# Nanobody substitutions against a Nocardia DUF1579 protein

The target is a DUF1579 domain-containing protein from Nocardia.

Target sequence: MAAQLVELGVLVGTWEVNSPQFPGPPGRTVVEWLADGAYLLLRDTVPEPGPSGTWVIGADDDEQGLTVLHHDERGVSRVYRSAFGGGHWRVWRDAPGFSQRFTATLDETGTTLRGAWETSADGARWEHDFDLIYRRIG

Starting nanobody, numbered sequentially along its chain: QVQLVESGGGLVQPGGSLRLSCAASRSISSHADMGWYRQAPGKERESVASHEWDGRLKYADSVKGRFTISRDNAKNTVYLQMNSLKPEDTAVYYCTTVFSPGFGGSWGQGTQVTVSS

Folding the sequences together gives this model.
């Protein structure tokens, strides 16, 4: 198992998720190991208008880092790259006209993960999209 | 905070038409969904129409053939053309956005549509 994937295992558990840009009832994220620790499943349950969805996260055997397979209720399927170390989580994809990146930091107690999504139309100039704040509840 | 402002509601006779508009307070990615929900008094909010991120259009069975959703990304606006209105279409209509990936969505304040003779 790649070292980054093992380190990302610190996120295993149950989280409540909020965004300051989208006030309302919290979402819930459950992170668990699958296949005897071979990869992670992150399952989101999000209040309407959603979307709820899943991430399957594993080691990238061709490059250092992680691969994230995104699927959600809209039928969106995307592949992201990811890196994790020292409590810092990055998730990104480069796509023509619509590149995305997420950066987040886990606090020293492992109970609050604060992150933000950004988008870029040209891969060079980035605009803030929204923040996500995860608080561990289990 | 993303804000959505609905307009175009009102009182109309059965068989009439209305066009609802929803303007967003900021640019909305062409890869975000936009749509309409409605809530009648004493009922749960229900999905009416959605303009999906990939261009797909979805409609509730009760409005298919009568309602048309459209979207103008340059104006950050989604529209709902409602034809052949029936008393059961009476509700507050809410605009929504859904951002990808993961968590994120917004509701407008709602606009009242009343269909009565």

All structures and binding outcomes here come from computation, and none has been measured in an experiment.

## CDR3 and its neighbouring loops

Q: With R to H at position 56 and S to G at position 100, does the variant bind more tightly than the starting baseline?

A: No, it is predicted to bind far less tightly. Binder R56 only grazes target R74, while binder S100 hydrogen-bonds to target R74 and R78. Glycine may loosen CDR3, but the variant has no reliable pose to confirm this.

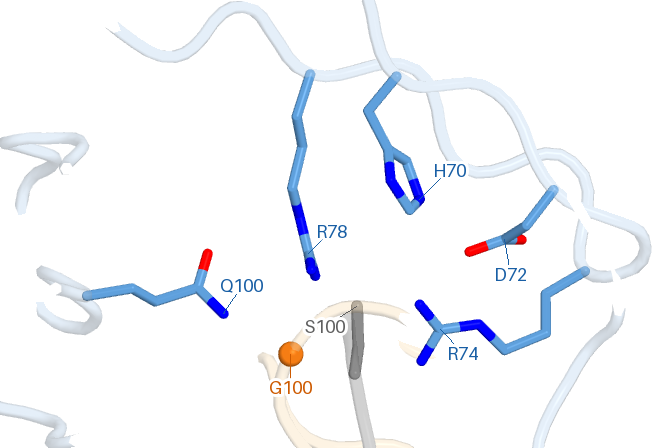
S to G at position 100 (old side chain gray, new orange), with target H70, D72, R74 and R78 in blue. Here and below, any dashes link polar atoms that lie close in one sampled model; only those that persist from model to model count as bonds in the text.

Q: Do H to F at position 31 and V to L at position 98 make binding less or more avid?

A: Far less avid, by prediction. In the baseline, H31 rests on target F98, and V98 fits against target P49, G50 and P51. Larger side chains might crowd these spots, though the modelled complex is too uncertain to tell.

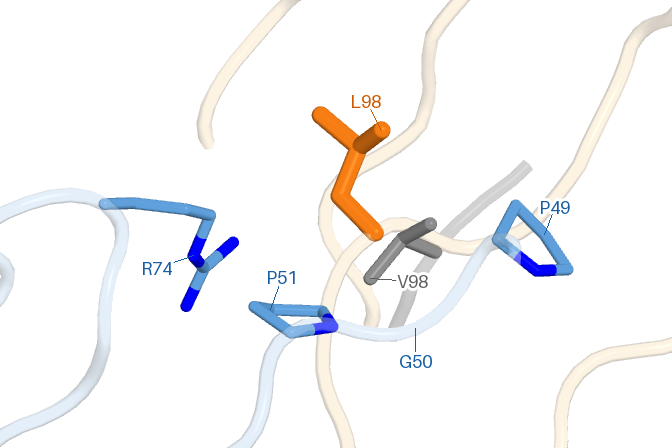
V to L at position 98, with target P49, G50 and P51.

Q: Are S to K at position 100 and G to S at position 104 worth making?

A: Probably not; binding is predicted to fall sharply. Lysine puts a positive charge where serine bonds to two target arginines, and position 104, which brushes target F22 and G50, loses glycine's flexibility. No dependable pose emerges to show which matters.

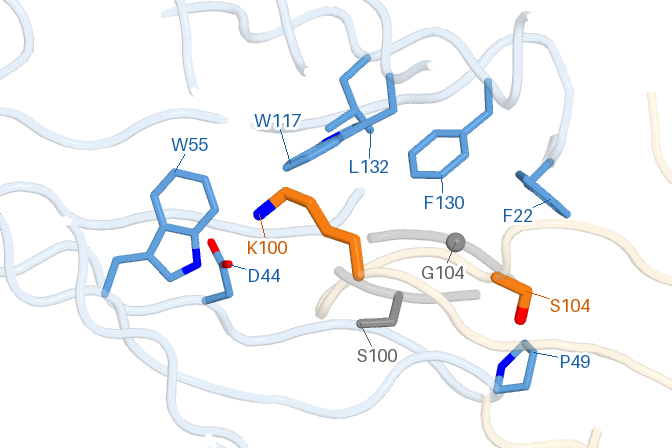
S to K at position 100 and G to S at position 104, with target F22, D44 and P49.

Q: Are D to Y at position 33 and S to T at position 106 gain-of-affinity substitutions?

A: No, predicted affinity is about the same, so the baseline stays. T106 touches target F22 just as serine does. Y33 gives up aspartate's salt bridge to target R74, and binder R26 loses its bridge to target D129, suggesting that neither is essential.

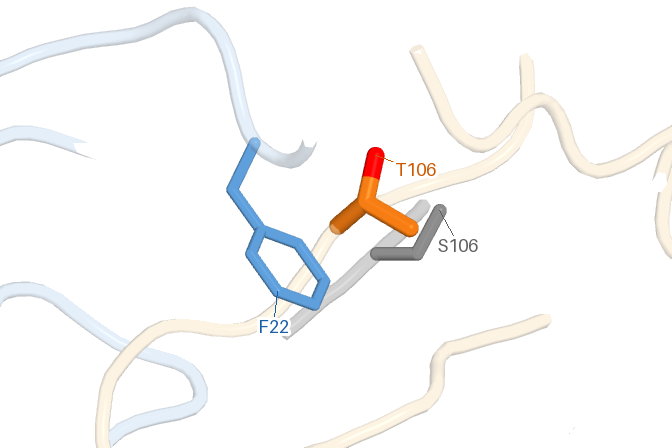
S to T at position 106, with target F22.

## CDR3 around target F22 and P49

Q: Does the variant with T to V at position 97 and S to Y at position 106 bind more tightly?

A: Yes, far more tightly in the prediction, and it becomes the baseline. Y106 keeps the contact with target F22 and adds a hydrogen bond to target D129, while V97 loses a faint touch on target P49. Binder H31 and Y37 gain hydrogen bonds to target R74 and E48, respectively. An aromatic ring plausibly suits target F22, but neither substitution is tested alone.

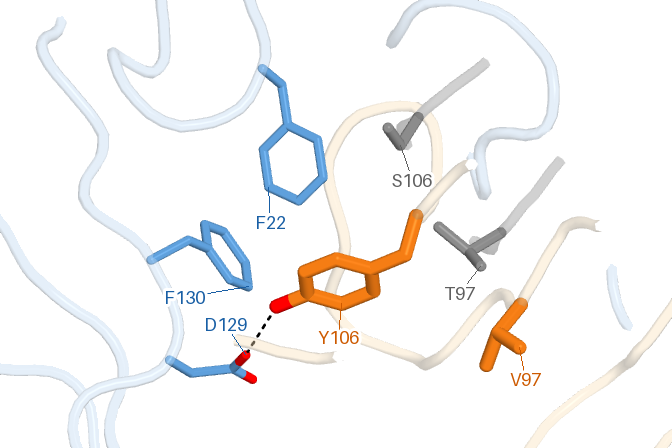
S to Y at position 106 and T to V at position 97, with target F22, D129 and F130.

Q: With F to P at position 103 and G to P at position 105, does the variant bind less or more avidly?

A: More avidly, as computed, and both prolines are kept. P103 covers less of the target than phenylalanine, touching its S19, F22, F130 and L132. P105 settles against target V46, P47 and P49, whereas glycine makes little contact. The prolines may also stiffen CDR3 in a useful shape.

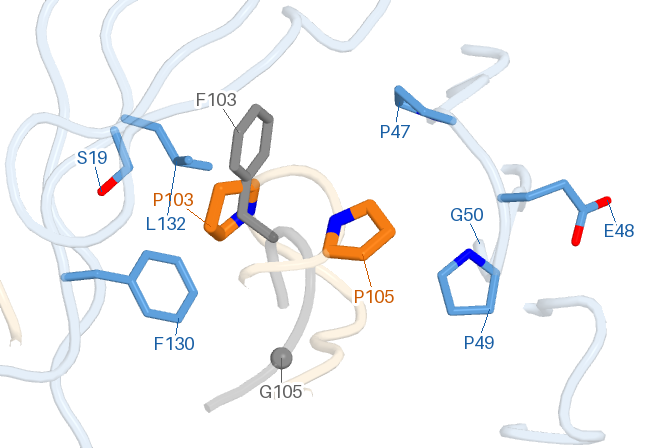
F to P at position 103 and G to P at position 105, with target S19, P47, P49 and L132.

Q: How about S to R at position 100 and Y to Q at position 106? Worth it?

A: Probably not; a large drop in binding is predicted. R100 forms a salt bridge with target D44 but loses the hydrogen bonds that serine now makes to target H70 and D72. Q106 stays on target F22 and bonds to its backbone, but leaves target P23. The new bonds apparently fail to offset the losses.

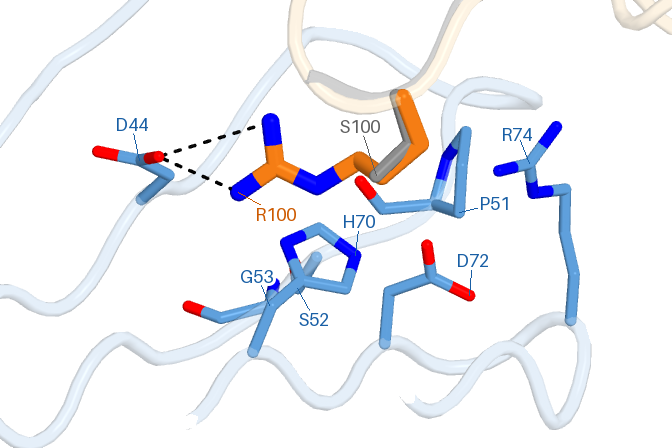
S to R at position 100, with target D44, P51, H70 and D72.

Q: Do S to G at position 100 and P to T at position 105 bring a gain in affinity?

A: No, they greatly reduce predicted affinity. Glycine removes the hydroxyl that bonds to target H70 and D72, and threonine replaces the ring lying on target V46, P47 and P49. Either could matter, and the variant cannot be placed with confidence.

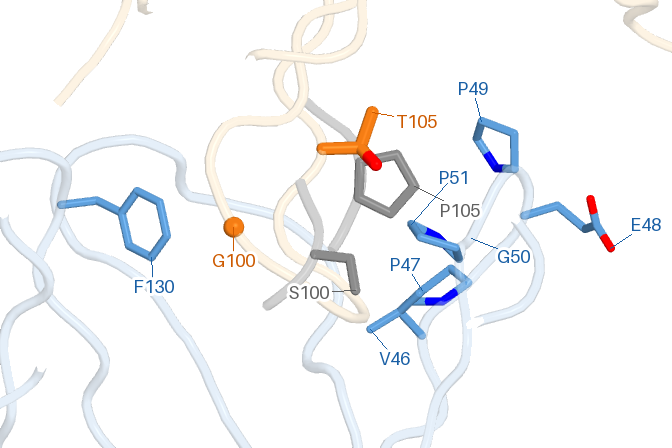
S to G at position 100 and P to T at position 105, laid onto the baseline's pose, with target V46, P47, P49 and P51.

Q: Do S to P at position 100 and Y to R at position 106 tighten binding?

A: No, modelled binding is far weaker. Proline lacks serine's hydrogen-bonding groups, and arginine brings charge to the nonpolar target pair F22 and P23. With no trustworthy pose, these remain possible causes only.

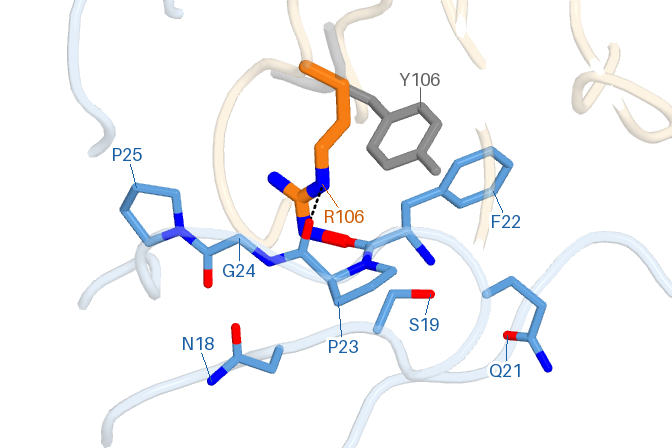
Y to R at position 106, with target Q21, F22 and P23.

## CDR1 and CDR3 across the target's strands and loops

Q: With I to L at position 28 and D to Q at position 33, is binding less or more avid?

A: About equally avid, by prediction, and neither substitution is kept. Leucine preserves isoleucine's hydrophobic contact with target F22. Q33 only skims target R74, again suggesting that aspartate's salt bridge is dispensable.

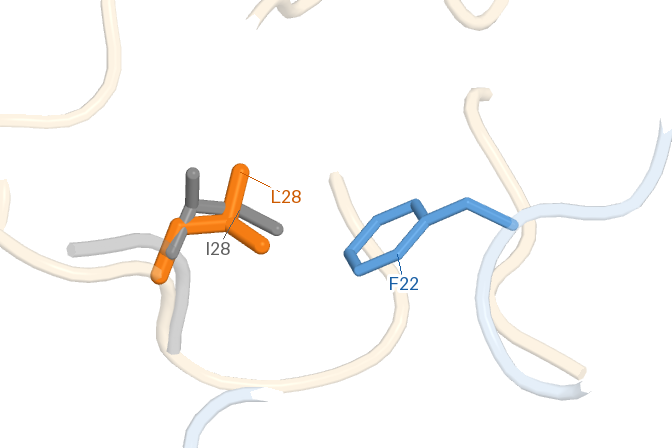
I to L at position 28, with target F22.

Q: Is it worth combining P to K at position 103 with Y to W at position 106?

A: Probably not; binding is expected to fall steeply. K103 reaches target D44 for a salt bridge, and W106 trades target P23 for S19 and L132 while keeping F22. The pose shifts, and binder Q1, V2 and I28 lose contacts along target Q21 to P23, perhaps because the bulkier side chains do not fit the old arrangement.

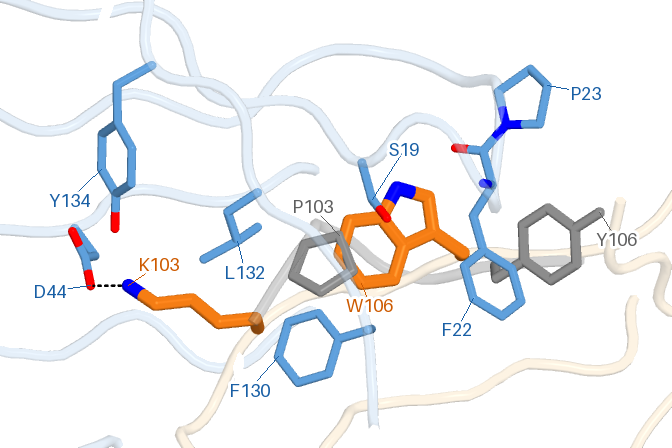
P to K at position 103 and Y to W at position 106, with target S19, F22, D44 and L132.

Q: Are H to N at position 31 and S to N at position 100 gain-of-affinity substitutions?

A: Yes, predicted affinity improves, and this variant becomes the baseline. N31 exchanges histidine's packing against target F98 for a hydrogen bond to target R78 and, through its own backbone, one to R74. N100 stays against target P51 and D72, replacing serine's hydrogen bonds with one to the P51 backbone. Compact, neutral amides seem to suit this charged patch, though their separate effects are unknown.

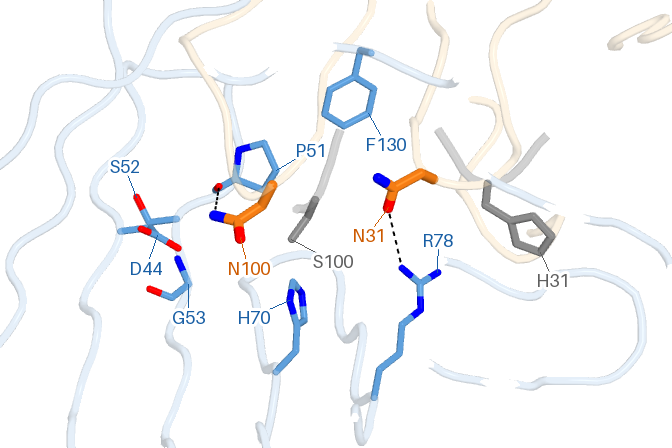
S to N at position 100 and H to N at position 31, with target P51, H70 and R78.

Q: Does the variant with I to L at position 28 and S to R at position 29 bind more tightly?

A: No, it is predicted to bind less tightly. L28 still meets target F22, but R29 swaps serine's hydrogen bond to target D129 for one to T119. Binder W53 and G104 also lose hydrogen bonds to the target backbone. Arginine is the likelier cause, since leucine is tolerated in an earlier pairing.

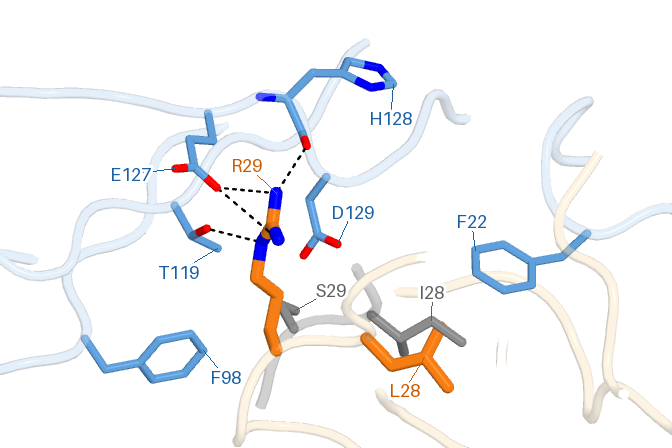
S to R at position 29 and I to L at position 28, with target F22, T119 and D129.

Q: Would I to M at position 28 and G to R at position 102 make binding less or more avid?

A: Far less avid, as computed. Binder I28 lies against target F22, and binder G102 sits close to target V17, V46 and L132. A long, charged arginine probably fits poorly in that hydrophobic space, but no firm pose is found and methionine may contribute.

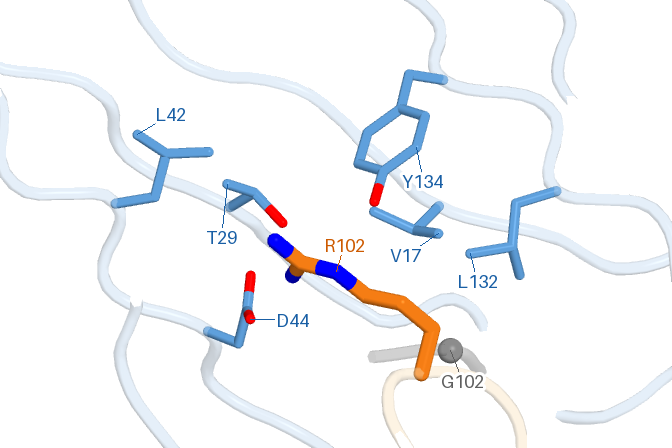
G to R at position 102, laid onto the baseline's pose, with target V17, D44 and L132.

Q: And A to N at position 32 with V to T at position 97? Worth it?

A: Probably, yes. A gain in binding is predicted, and both are kept. T97 restores the starting residue and touches target F22 as valine does. Alanine grazes target R74, and N32 adds only faint contacts with target F22 and F130. These contacts do not explain the gain.

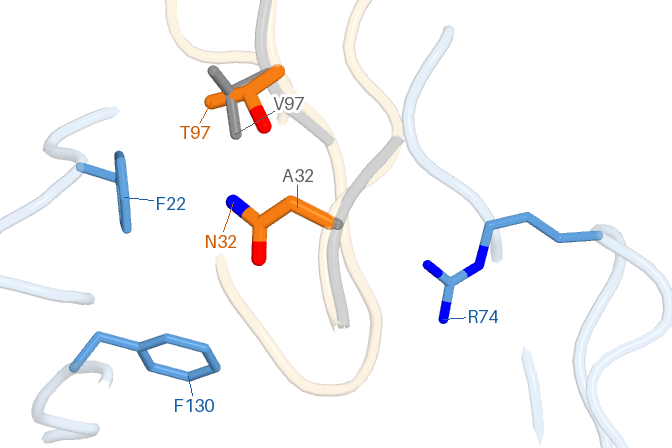
V to T at position 97 and A to N at position 32, with target F22, R74 and F130.

## The whole interface

The best design carries N31, N32, N100, P103, P105 and Y106, and is predicted to bind far better than the starting nanobody.

Final sequence: QVQLVESGGGLVQPGGSLRLSCAASRSISSNNDMGWYRQAPGKERESVASHEWDGRLKYADSVKGRFTISRDNAKNTVYLQMNSLKPEDTAVYYCTTVFNPGPGPYWGQGTQVTVSS

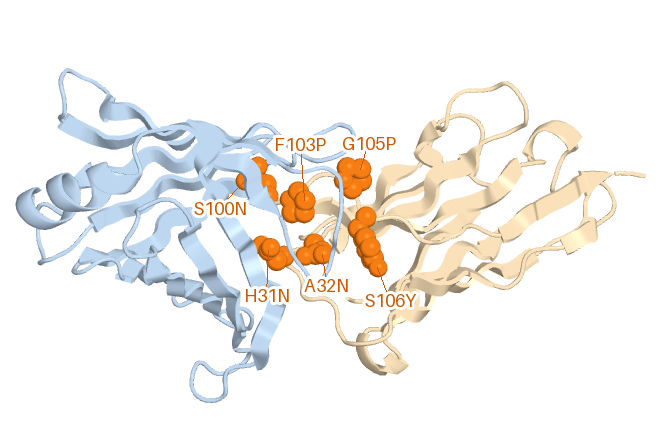
The final complex, with the target pale blue, the binder pale orange and side chains that differ from the start as orange spheres.

The predictions favor a binder that surrounds target F22 with nonpolar surface, here from V2, I28, T97, F99 and Y106. They also favor prolines at binder positions 103 and 105, with V98, P105 and W107 covering the target's E48 to P51 loop.

Near target D72, R74 and R78, compact, neutral hydrogen-bonding side chains fare best: asparagine at binder position 31, and serine or asparagine at 100. Binder S29 bonds to target D129, while the salt bridge from binder D33 appears optional.

The predictions discourage glycine or proline at binder position 100, and glutamine or tryptophan at 106. Every variant adding lysine or arginine, at 29, 100, 102, 103 or 106, fares worse, even when it bridges to target D44. Because all substitutions come in pairs, these preferences for single positions remain inferences.